The target is a bacterial NUDIX domain-containing protein. Its site is a leucine-rich stretch of strands, bordered by loops and by helical turns bearing charged residues.

Target sequence: MSEAERPDSLAAYTLVLLLRGERCLLLRRAEHRARFPGQWTGLGGRVEPHELERLRAAALRELGEEAGIQAEQVRNLALRRVLLHARPGGPLTLLLYFTGELPGEDELVPFPASSPEGELCWVRAGELEQLDLVDNARLVLPLLLEDARRDPEGHEPVKLGALRYSPEGAIEAITWA

Starting design, a 68-residue minibinder: MSDFKSLLRALARFIREHANSPETREHAIYFFRQLKDVVENSDDIDEEEREAFDELAEAYEELLRRAR

Modelled complex:
């Protein structure tokens, strides 16, 4: 085991579930992607090293880069849940799950529906569990909906959990604290 | 309402209440070390975030004492 090449920074990724009334804005990953082609997830990306103590700013930057969504339009952005995530044989990462709200269509600044990463689609919140969601998102996104409904402004403590994988690599459970 | 502070406190709570298997302890130790590096190398940590980190460090020391 080599320790010589530790990263300079913690590996962390944001995922934001954006809401507007009873709809969620989701990304359907492009079919050519190596991981999870054609599957659905929220908007997000890697936290850059200089952003590790400014997680809100990292989440908003990714919304701007991925979707052209202006930070000023996002209301009630709240960190809800954090996963301690390691696939079998893979690196340890933090997955940082936020919810946020966008204004109604009349007030929303338009943004492109497609990007190299996939297609942005508004989906009815009640139909979220029917989508072919990326594996950890399948377990977490429904919880984020409940969090946002129960606690729109994000006053409750952030919950942290860890994934449990079967020997075959399938997700079996998340235990939340 | 610092999200970084909230992360530190969530990890502290997880350590105290849920880091009860070798696997979860190993994950908690790893992330504590990484977050310690962030705190030690940042000029942008306020007093409340420092307090949250101190709470996390306490939880981490308790974890080490109970490990076998």
């Amino acid at each position: 085991m080599s320790e010589a090449e530790r990263p300079d920074s913690l590996a962390a990724y944001t995922l934001v579930l954006l809401l507007r009334g009873e709809r969620c804005l989701l990304l359907r990953r492009a079919e050519h992607r190596a991981r999870f082609p054609g599957q659905w997830t929220g908007l997000g990306g890697r936290v850059e090293p200089h952003e590790l103590e400014r997680l809100r700013a990292a989440a908003l930057r990714e919304l701007g880069e991925e979707a052209g969504i202006q930070a000023e339009q996002v209301r009630n952005l709240a960190l809800r849940r954090v996963l301690l995530h390691a696939r079998p044989g893979g690196p340890l990462t933090l997955l940082l799950y936020f919810t946020g709200e966008l204004p109604g269509e009349d007030e929303l600044v338009p943004f492109p529906a497609s990007s190299p990463e996939g297609e942005l689609c508004w989906v009815r919140a009640g139909e979220l569990e029917q989508l072919d969601l990326v594996d950890n998102a399948r377990l977490v996104l429904p919880l984020l909906l409940e969090d946002a409904r129960r606690d729109p402004e994000g006053h409750e403590p952030v919950k942290l959990g860890a994934l449990r994988y079967s020997p075959e690599g399938a997700i079996e459970a998340i235990t939340w604290a | 309402m610092s999200d970084f502070k909230s992360l530190l406190r969530a990890l502290a709570r997880f350590i105290r209440e849920h880091a009860n298997s070798p696997e979860t302890r190993e994950h908690a130790i790893y992330f504590f070390r990484q977050l310690k590096d962030v705190v030690e190398n940042s000029d942008d940590i306020d007093e409340e975030e420092r307090e949250a980190f101190d709470e996390l460090a306490e939880a981490y020391e308790e974890l080490l004492r109970r490990a076998r």

All structures and binding outcomes here are computed, not measured. Each change is to a binder residue and is made on the running best, initially the starting design.

## Phe14Gly/His27Phe

Q: Phe14, in helix 1, touches target Leu84, Leu160 and Ala177; His27, in helix 2, touches target Leu92. Would Phe14Gly/His27Phe be preferred over the running best?

A: No, the starting design is predicted to bind far better. Phe27 reaches target Leu84 and Leu92, but Gly14 only grazes the surface. Losing the Phe14 ring probably outweighs any gain.

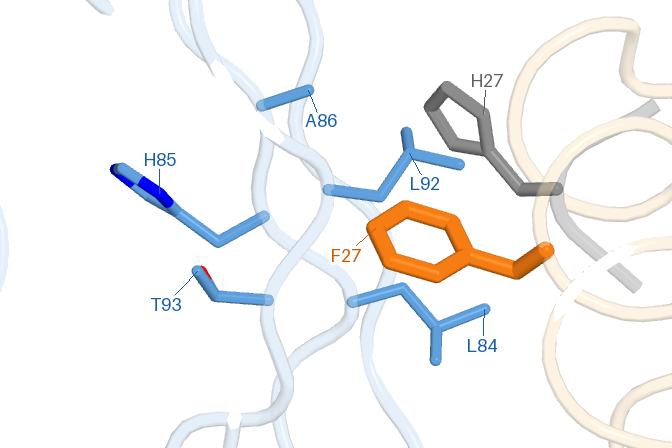
His27Phe, old side chain gray and new orange, beside target Leu84 and Leu92 in blue. Each close-up shows one of several predicted models, with close polar atoms joined by dashes; a bond that most other predictions lack is treated as absent in the text.

## Arg13Ala/His18Lys

Q: In helix 1, Arg13 hydrogen-bonds to the target's Val158 backbone, and His18 touches its Ala177. Which way does affinity move with Arg13Ala/His18Lys?

A: Downward, by prediction. Lys18 lies along target Thr175, Trp176 and Ala177, but Ala13 cannot make the hydrogen bond, which may explain the drop.

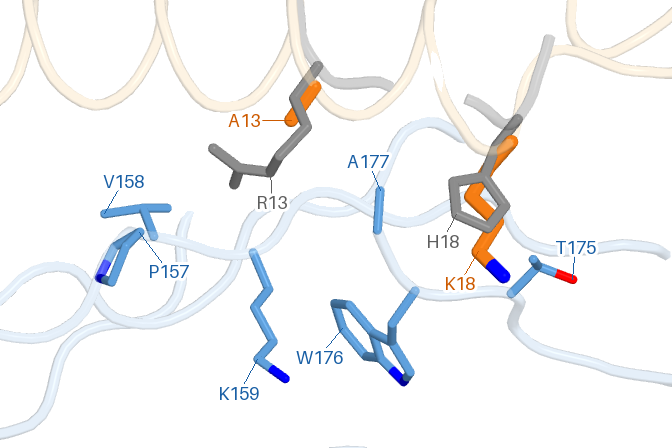
Arg13Ala/His18Lys near target Val158, Trp176 and Ala177.

## Ala10Tyr/Asp37Trp

Q: Ala10, in helix 1, rests against target Val158 and Leu160; Asp37, in helix 2, has no consistent partner. Is Ala10Tyr/Asp37Trp tolerated?

A: No, much predicted affinity is lost, and the mutant cannot be placed reliably. Tyrosine may be too bulky for alanine's space, though the tryptophan could contribute.

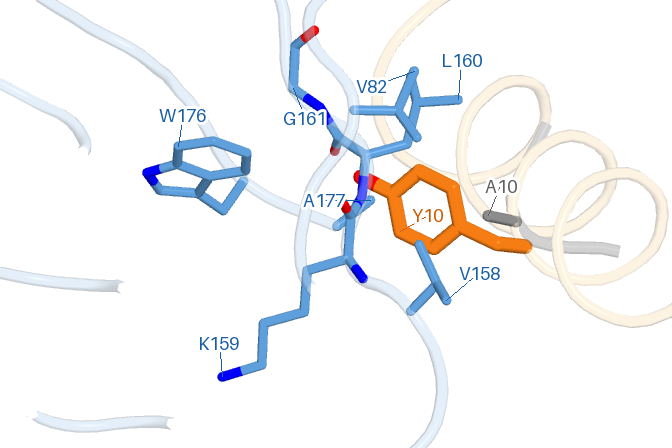
Ala10Tyr overlaid on the earlier pose, near target Val158 and Leu160.

## Asp3Asn/Phe4Asp

Q: Early in helix 1, Asp3 touches target Leu79, and Phe4 meets target Leu52 and Glu53. Could Asp3Asn/Phe4Asp cost the binder some grip?

A: Yes, the modelled grip loosens greatly, leaving the pose uncertain. Aspartate at position 4 plausibly both removes hydrophobic packing and repels target Glu53.

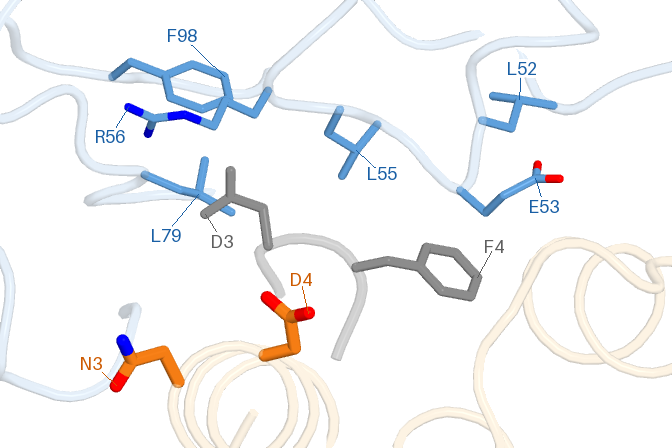
Asp3Asn/Phe4Asp overlaid on the earlier pose, near target Leu52, Glu53 and Leu79.

## Asp3Tyr/Asp44Tyr

Q: Asp3 touches target Leu79, while loop residue Asp44 forms a salt bridge with target Arg54, close to the like-charged Glu53. Is Asp3Tyr/Asp44Tyr stronger or weaker?

A: Much weaker, as computed. Tyr3 spreads over target Leu55, Arg56, Leu79 and Phe98 and hydrogen-bonds to the Leu77 backbone, but Tyr44 hardly reaches the target. Losing the salt bridge, and binder Leu7's contact with target Leu55, may outweigh those additions.

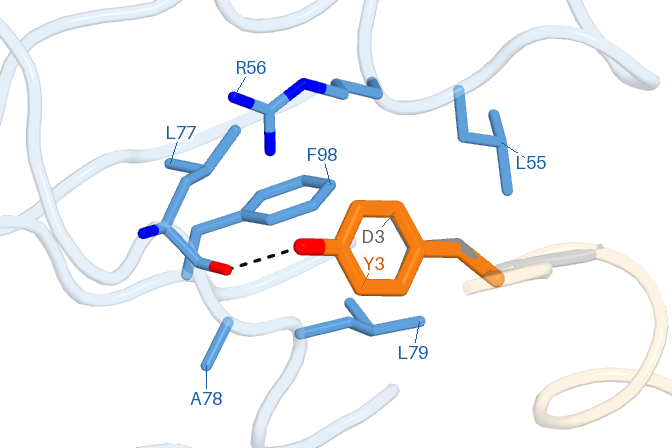
Asp3Tyr among target Leu55, Arg56, Leu77 and Phe98.

## Tyr30Val/Gln34His

Q: In helix 2, Tyr30 touches target Leu92 and Gln34 touches target Leu10. Would Tyr30Val/Gln34His be preferred over the running best?

A: Yes, it is predicted to bind better, and both changes carry forward. Val30 keeps target Leu92, while His34 meets target Ser9 and Leu10. His34 and binder Arg33 both hydrogen-bond to the target's Asp8 backbone, probably securing helix 2 against that loop.

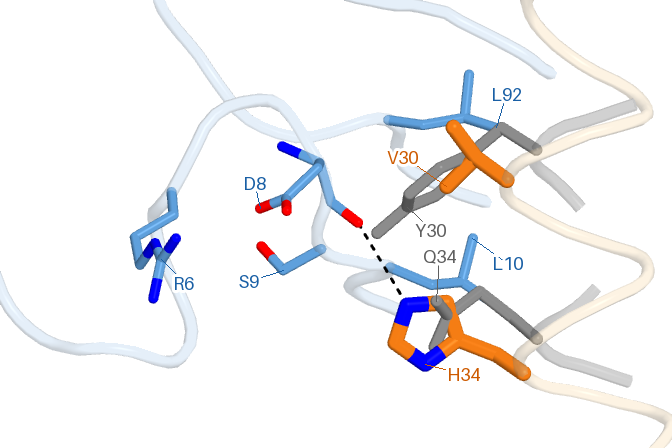
Tyr30Val/Gln34His beside target Asp8, Leu10 and Leu92.

## Val30Tyr/His34Phe

Q: Val30 now touches target Leu92, and His34 bonds to the target's Asp8 backbone. Which way does Val30Tyr/His34Phe move affinity?

A: Predicted affinity falls. Both rings find packing, including against target Leu10, and Tyr30 bonds to the target's Ser9 backbone. Phenylalanine, however, cannot supply histidine's hydrogen bond, a possible cause.

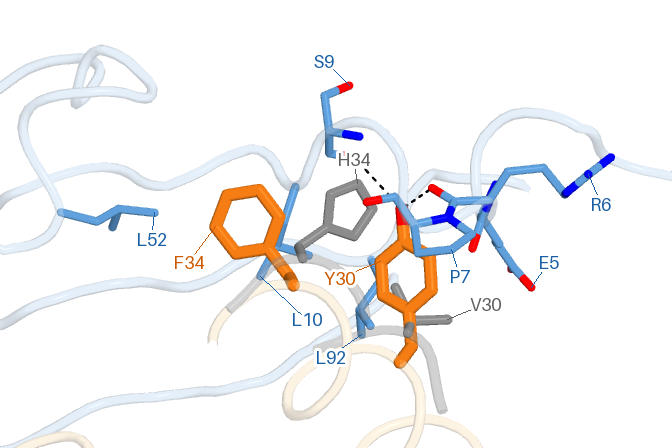
Val30Tyr/His34Phe near target Ser9, Leu10 and Leu92.

## Leu7Gln/Phe14Leu

Q: In helix 1, Leu7 touches target Leu55 and Val82, and Phe14 touches target Leu84, Leu160 and Ala162. Is Leu7Gln/Phe14Leu tolerated?

A: No, computed affinity drops sharply, and no dependable pose emerges. A polar amide and a smaller side chain probably cover this hydrophobic surface poorly.

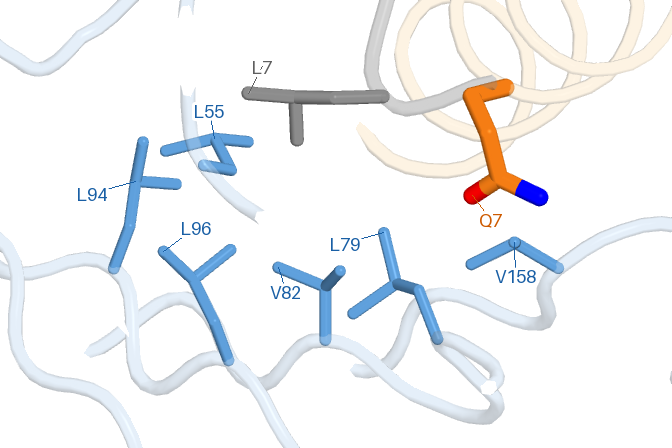
Leu7Gln overlaid on the earlier pose, near target Leu55 and Val82.

## Asp3Met/Phe31Arg

Q: Asp3 now forms a salt bridge with target Arg56; Phe31, in helix 2, sits among target Leu10, Leu84 and Leu92. Could Asp3Met/Phe31Arg loosen the grip?

A: Yes, the predicted grip is far looser and the binder's position unclear. Burying a charge among leucines is probably costly, and methionine cannot keep the salt bridge.

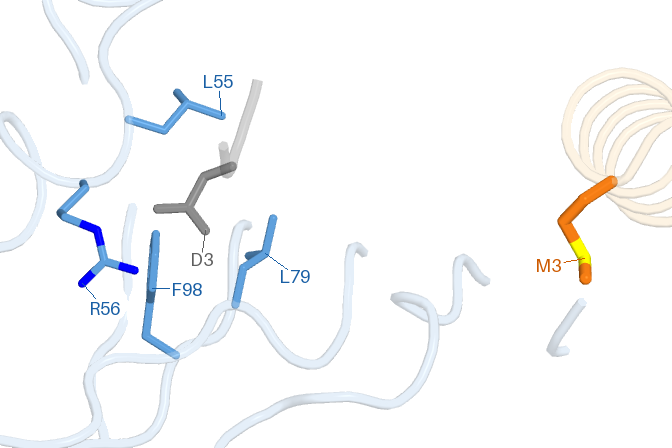
Asp3Met overlaid on the earlier pose, near target Arg56 and Leu79.

## Ser6Lys/Arg13Tyr

Q: Ser6, in helix 1, touches target Val158, whose backbone bonds to binder Arg13. Is Ser6Lys/Arg13Tyr stronger or weaker?

A: Neither; predicted binding is about equal, so the running best stays. Tyr13 rests on target Ala177, and Lys6 hydrogen-bonds to the target's Gly154 backbone, perhaps offsetting the lost arginine bond.

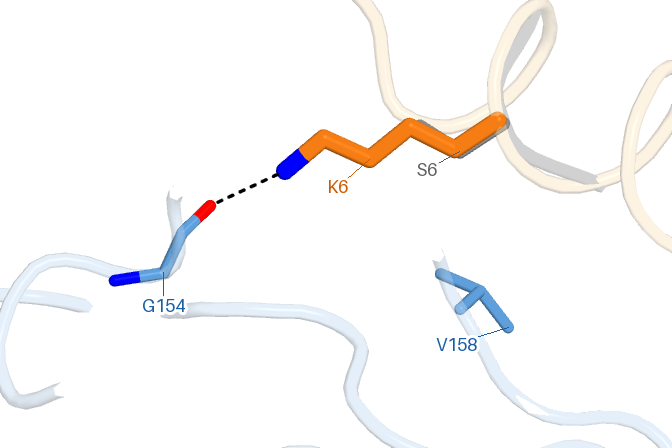
Ser6Lys beside target Gly154 and Val158.

## His18Lys/His27Met

Q: His18 now touches target Thr175, and His27 touches target Leu92. Would His18Lys/His27Met be preferred over the running best?

A: Yes, modelled binding improves, and both changes are kept. Lys18 meets target Trp176 and Ala177, while Met27 spans target Leu84, His85 and Leu92. Flexible, nonpolar methionine plausibly suits those leucines, though neither change is tested alone.

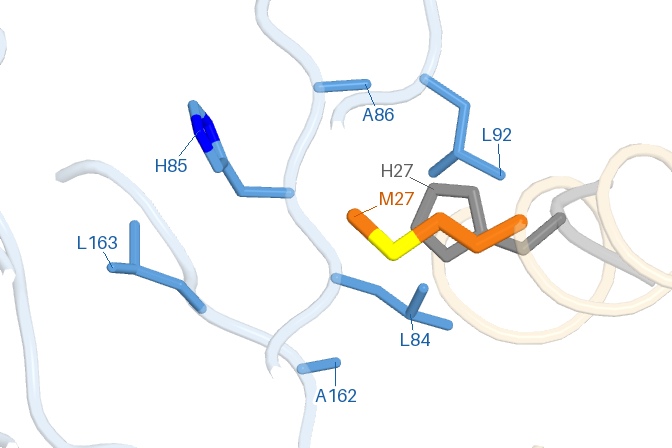
His27Met beside target Leu84, His85 and Leu92.

## Leu7Phe/Ala10Trp

Q: Leu7 touches target Val82, and Ala10 touches target Val158 and Leu160. Where does affinity go with Leu7Phe/Ala10Trp?

A: Steeply downward in the prediction, with no trustworthy pose. The large rings probably keep helix 1 from seating against the strands, echoing the Ala10Tyr mutant.

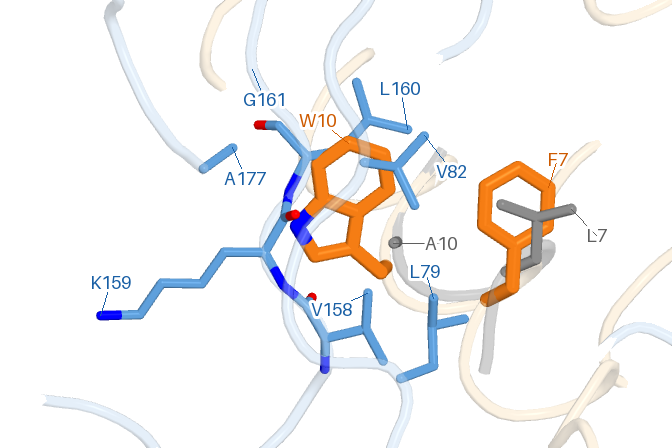
Leu7Phe/Ala10Trp overlaid on the earlier pose, near target Val82, Val158 and Leu160.

## Leu11Val/Arg13Tyr

Q: Leu11, in helix 1, touches target Leu160, and Arg13 bonds to the target's Val158 backbone. Is Leu11Val/Arg13Tyr tolerated?

A: No, the predicted loss is large. Val11 still reaches target Leu160, but binder Ala10 no longer does, and Tyr13 trades the hydrogen bond for contact with target Ala177. Since Arg13Tyr is tolerated alongside Ser6Lys, the shorter valine or the absence of Lys6 may be responsible.

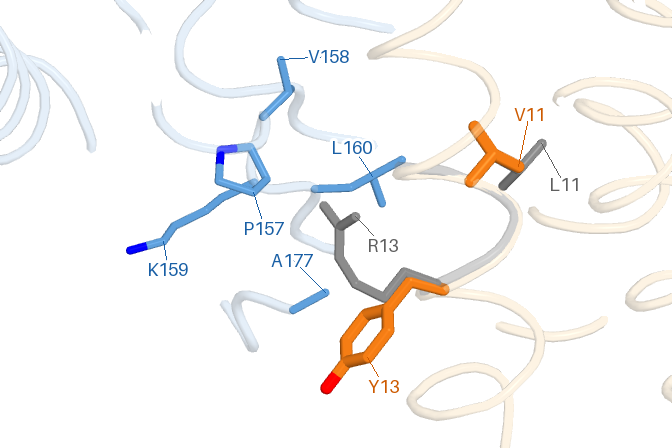
Leu11Val/Arg13Tyr near target Val158, Leu160 and Ala177.

## Phe4Tyr/Glu23Lys

Q: Phe4 lies against target Leu52 and Glu53; Glu23, in helix 2, only brushes target Arg164. Could Phe4Tyr/Glu23Lys cost some grip?

A: Yes, the computed grip loosens. Tyr4 keeps the same partners and Lys23 merely skims target Ala86, so the contacts do not explain why.

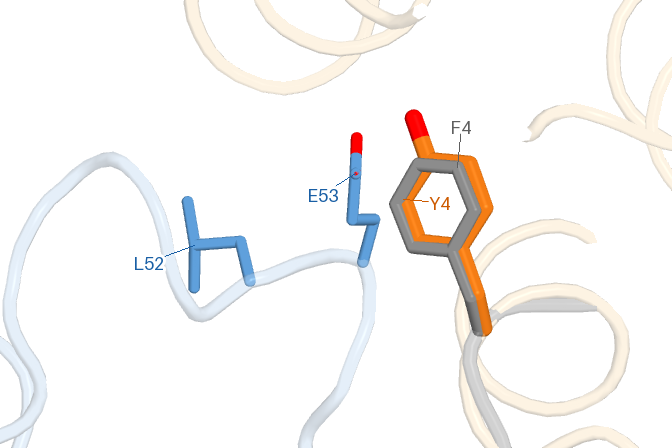
Phe4Tyr beside target Leu52 and Glu53.

## Ala10Val/Arg13Leu

Q: Ala10 sits against target Val158 and Leu160, and Arg13 bonds to that valine's backbone. Is Ala10Val/Arg13Leu stronger or weaker?

A: Far weaker, by prediction. Val10 keeps alanine's partners, while Leu13 touches target Ala177 and loses the bond. Binder Leu11 and Phe14 also lose contacts, suggesting that even modest bulk at position 10 may shift the helix.

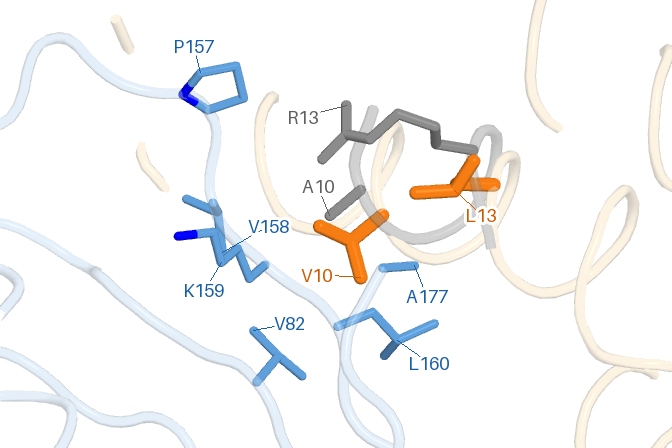
Ala10Val/Arg13Leu near target Val158, Leu160 and Ala177.

## Phe4Ala/Phe31Glu

Q: Phe4 touches target Leu52 and Glu53, and Phe31 now touches target Leu84, Leu94 and Leu160. Would Phe4Ala/Phe31Glu be preferred?

A: No, the running best is expected to bind far better, and the mutant's placement is unresolved. Removing both rings and putting a carboxylate among leucines probably undermines the hydrophobic interface.

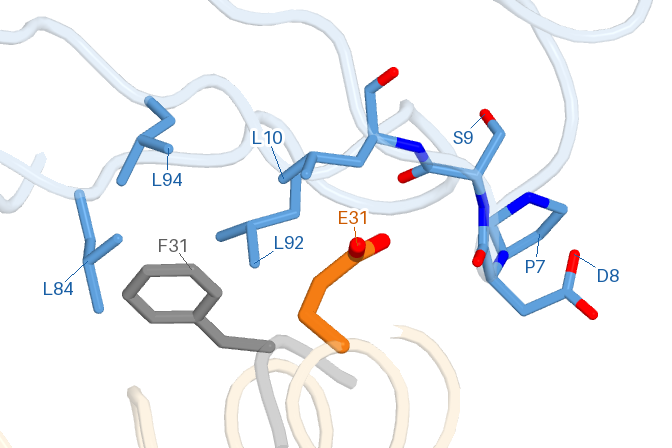
Phe31Glu overlaid on the earlier pose, near target Leu84, Leu92 and Leu94.

## What this target wants

The best design overall is Tyr30Val/Gln34His/His18Lys/His27Met, with a confidently modelled interface and better predicted binding than the start.

Final sequence: MSDFKSLLRALARFIREKANSPETREMAIVFFRHLKDVVENSDDIDEEEREAFDELAEAYEELLRRAR

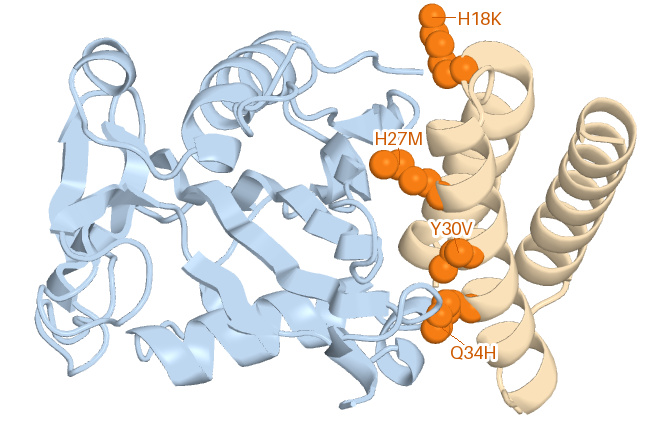
The final complex, target pale blue and binder pale orange, with changed side chains as orange spheres.

The predictions favor a hydrophobic binder face of Phe4, Leu7, Leu11, Phe14 and Phe31, with a small alanine at position 10 against target Val158 and Leu160. They favor nonpolar Met27 and Val30 near target Leu92, and the long Lys18 along the target's C-terminus.

At the edges they favor polar partners: binder His34 and Arg13 for the target's Asp8 and Val158 backbones, and binder Asp3 and Asp44 for target Arg56 and Arg54.

Because the changes come in pairs, each preference is an inference. Still, the predictions argue against charge at positions 4 and 31, polarity at 7, added bulk at 7 and 10, and smaller side chains at 11 and 14.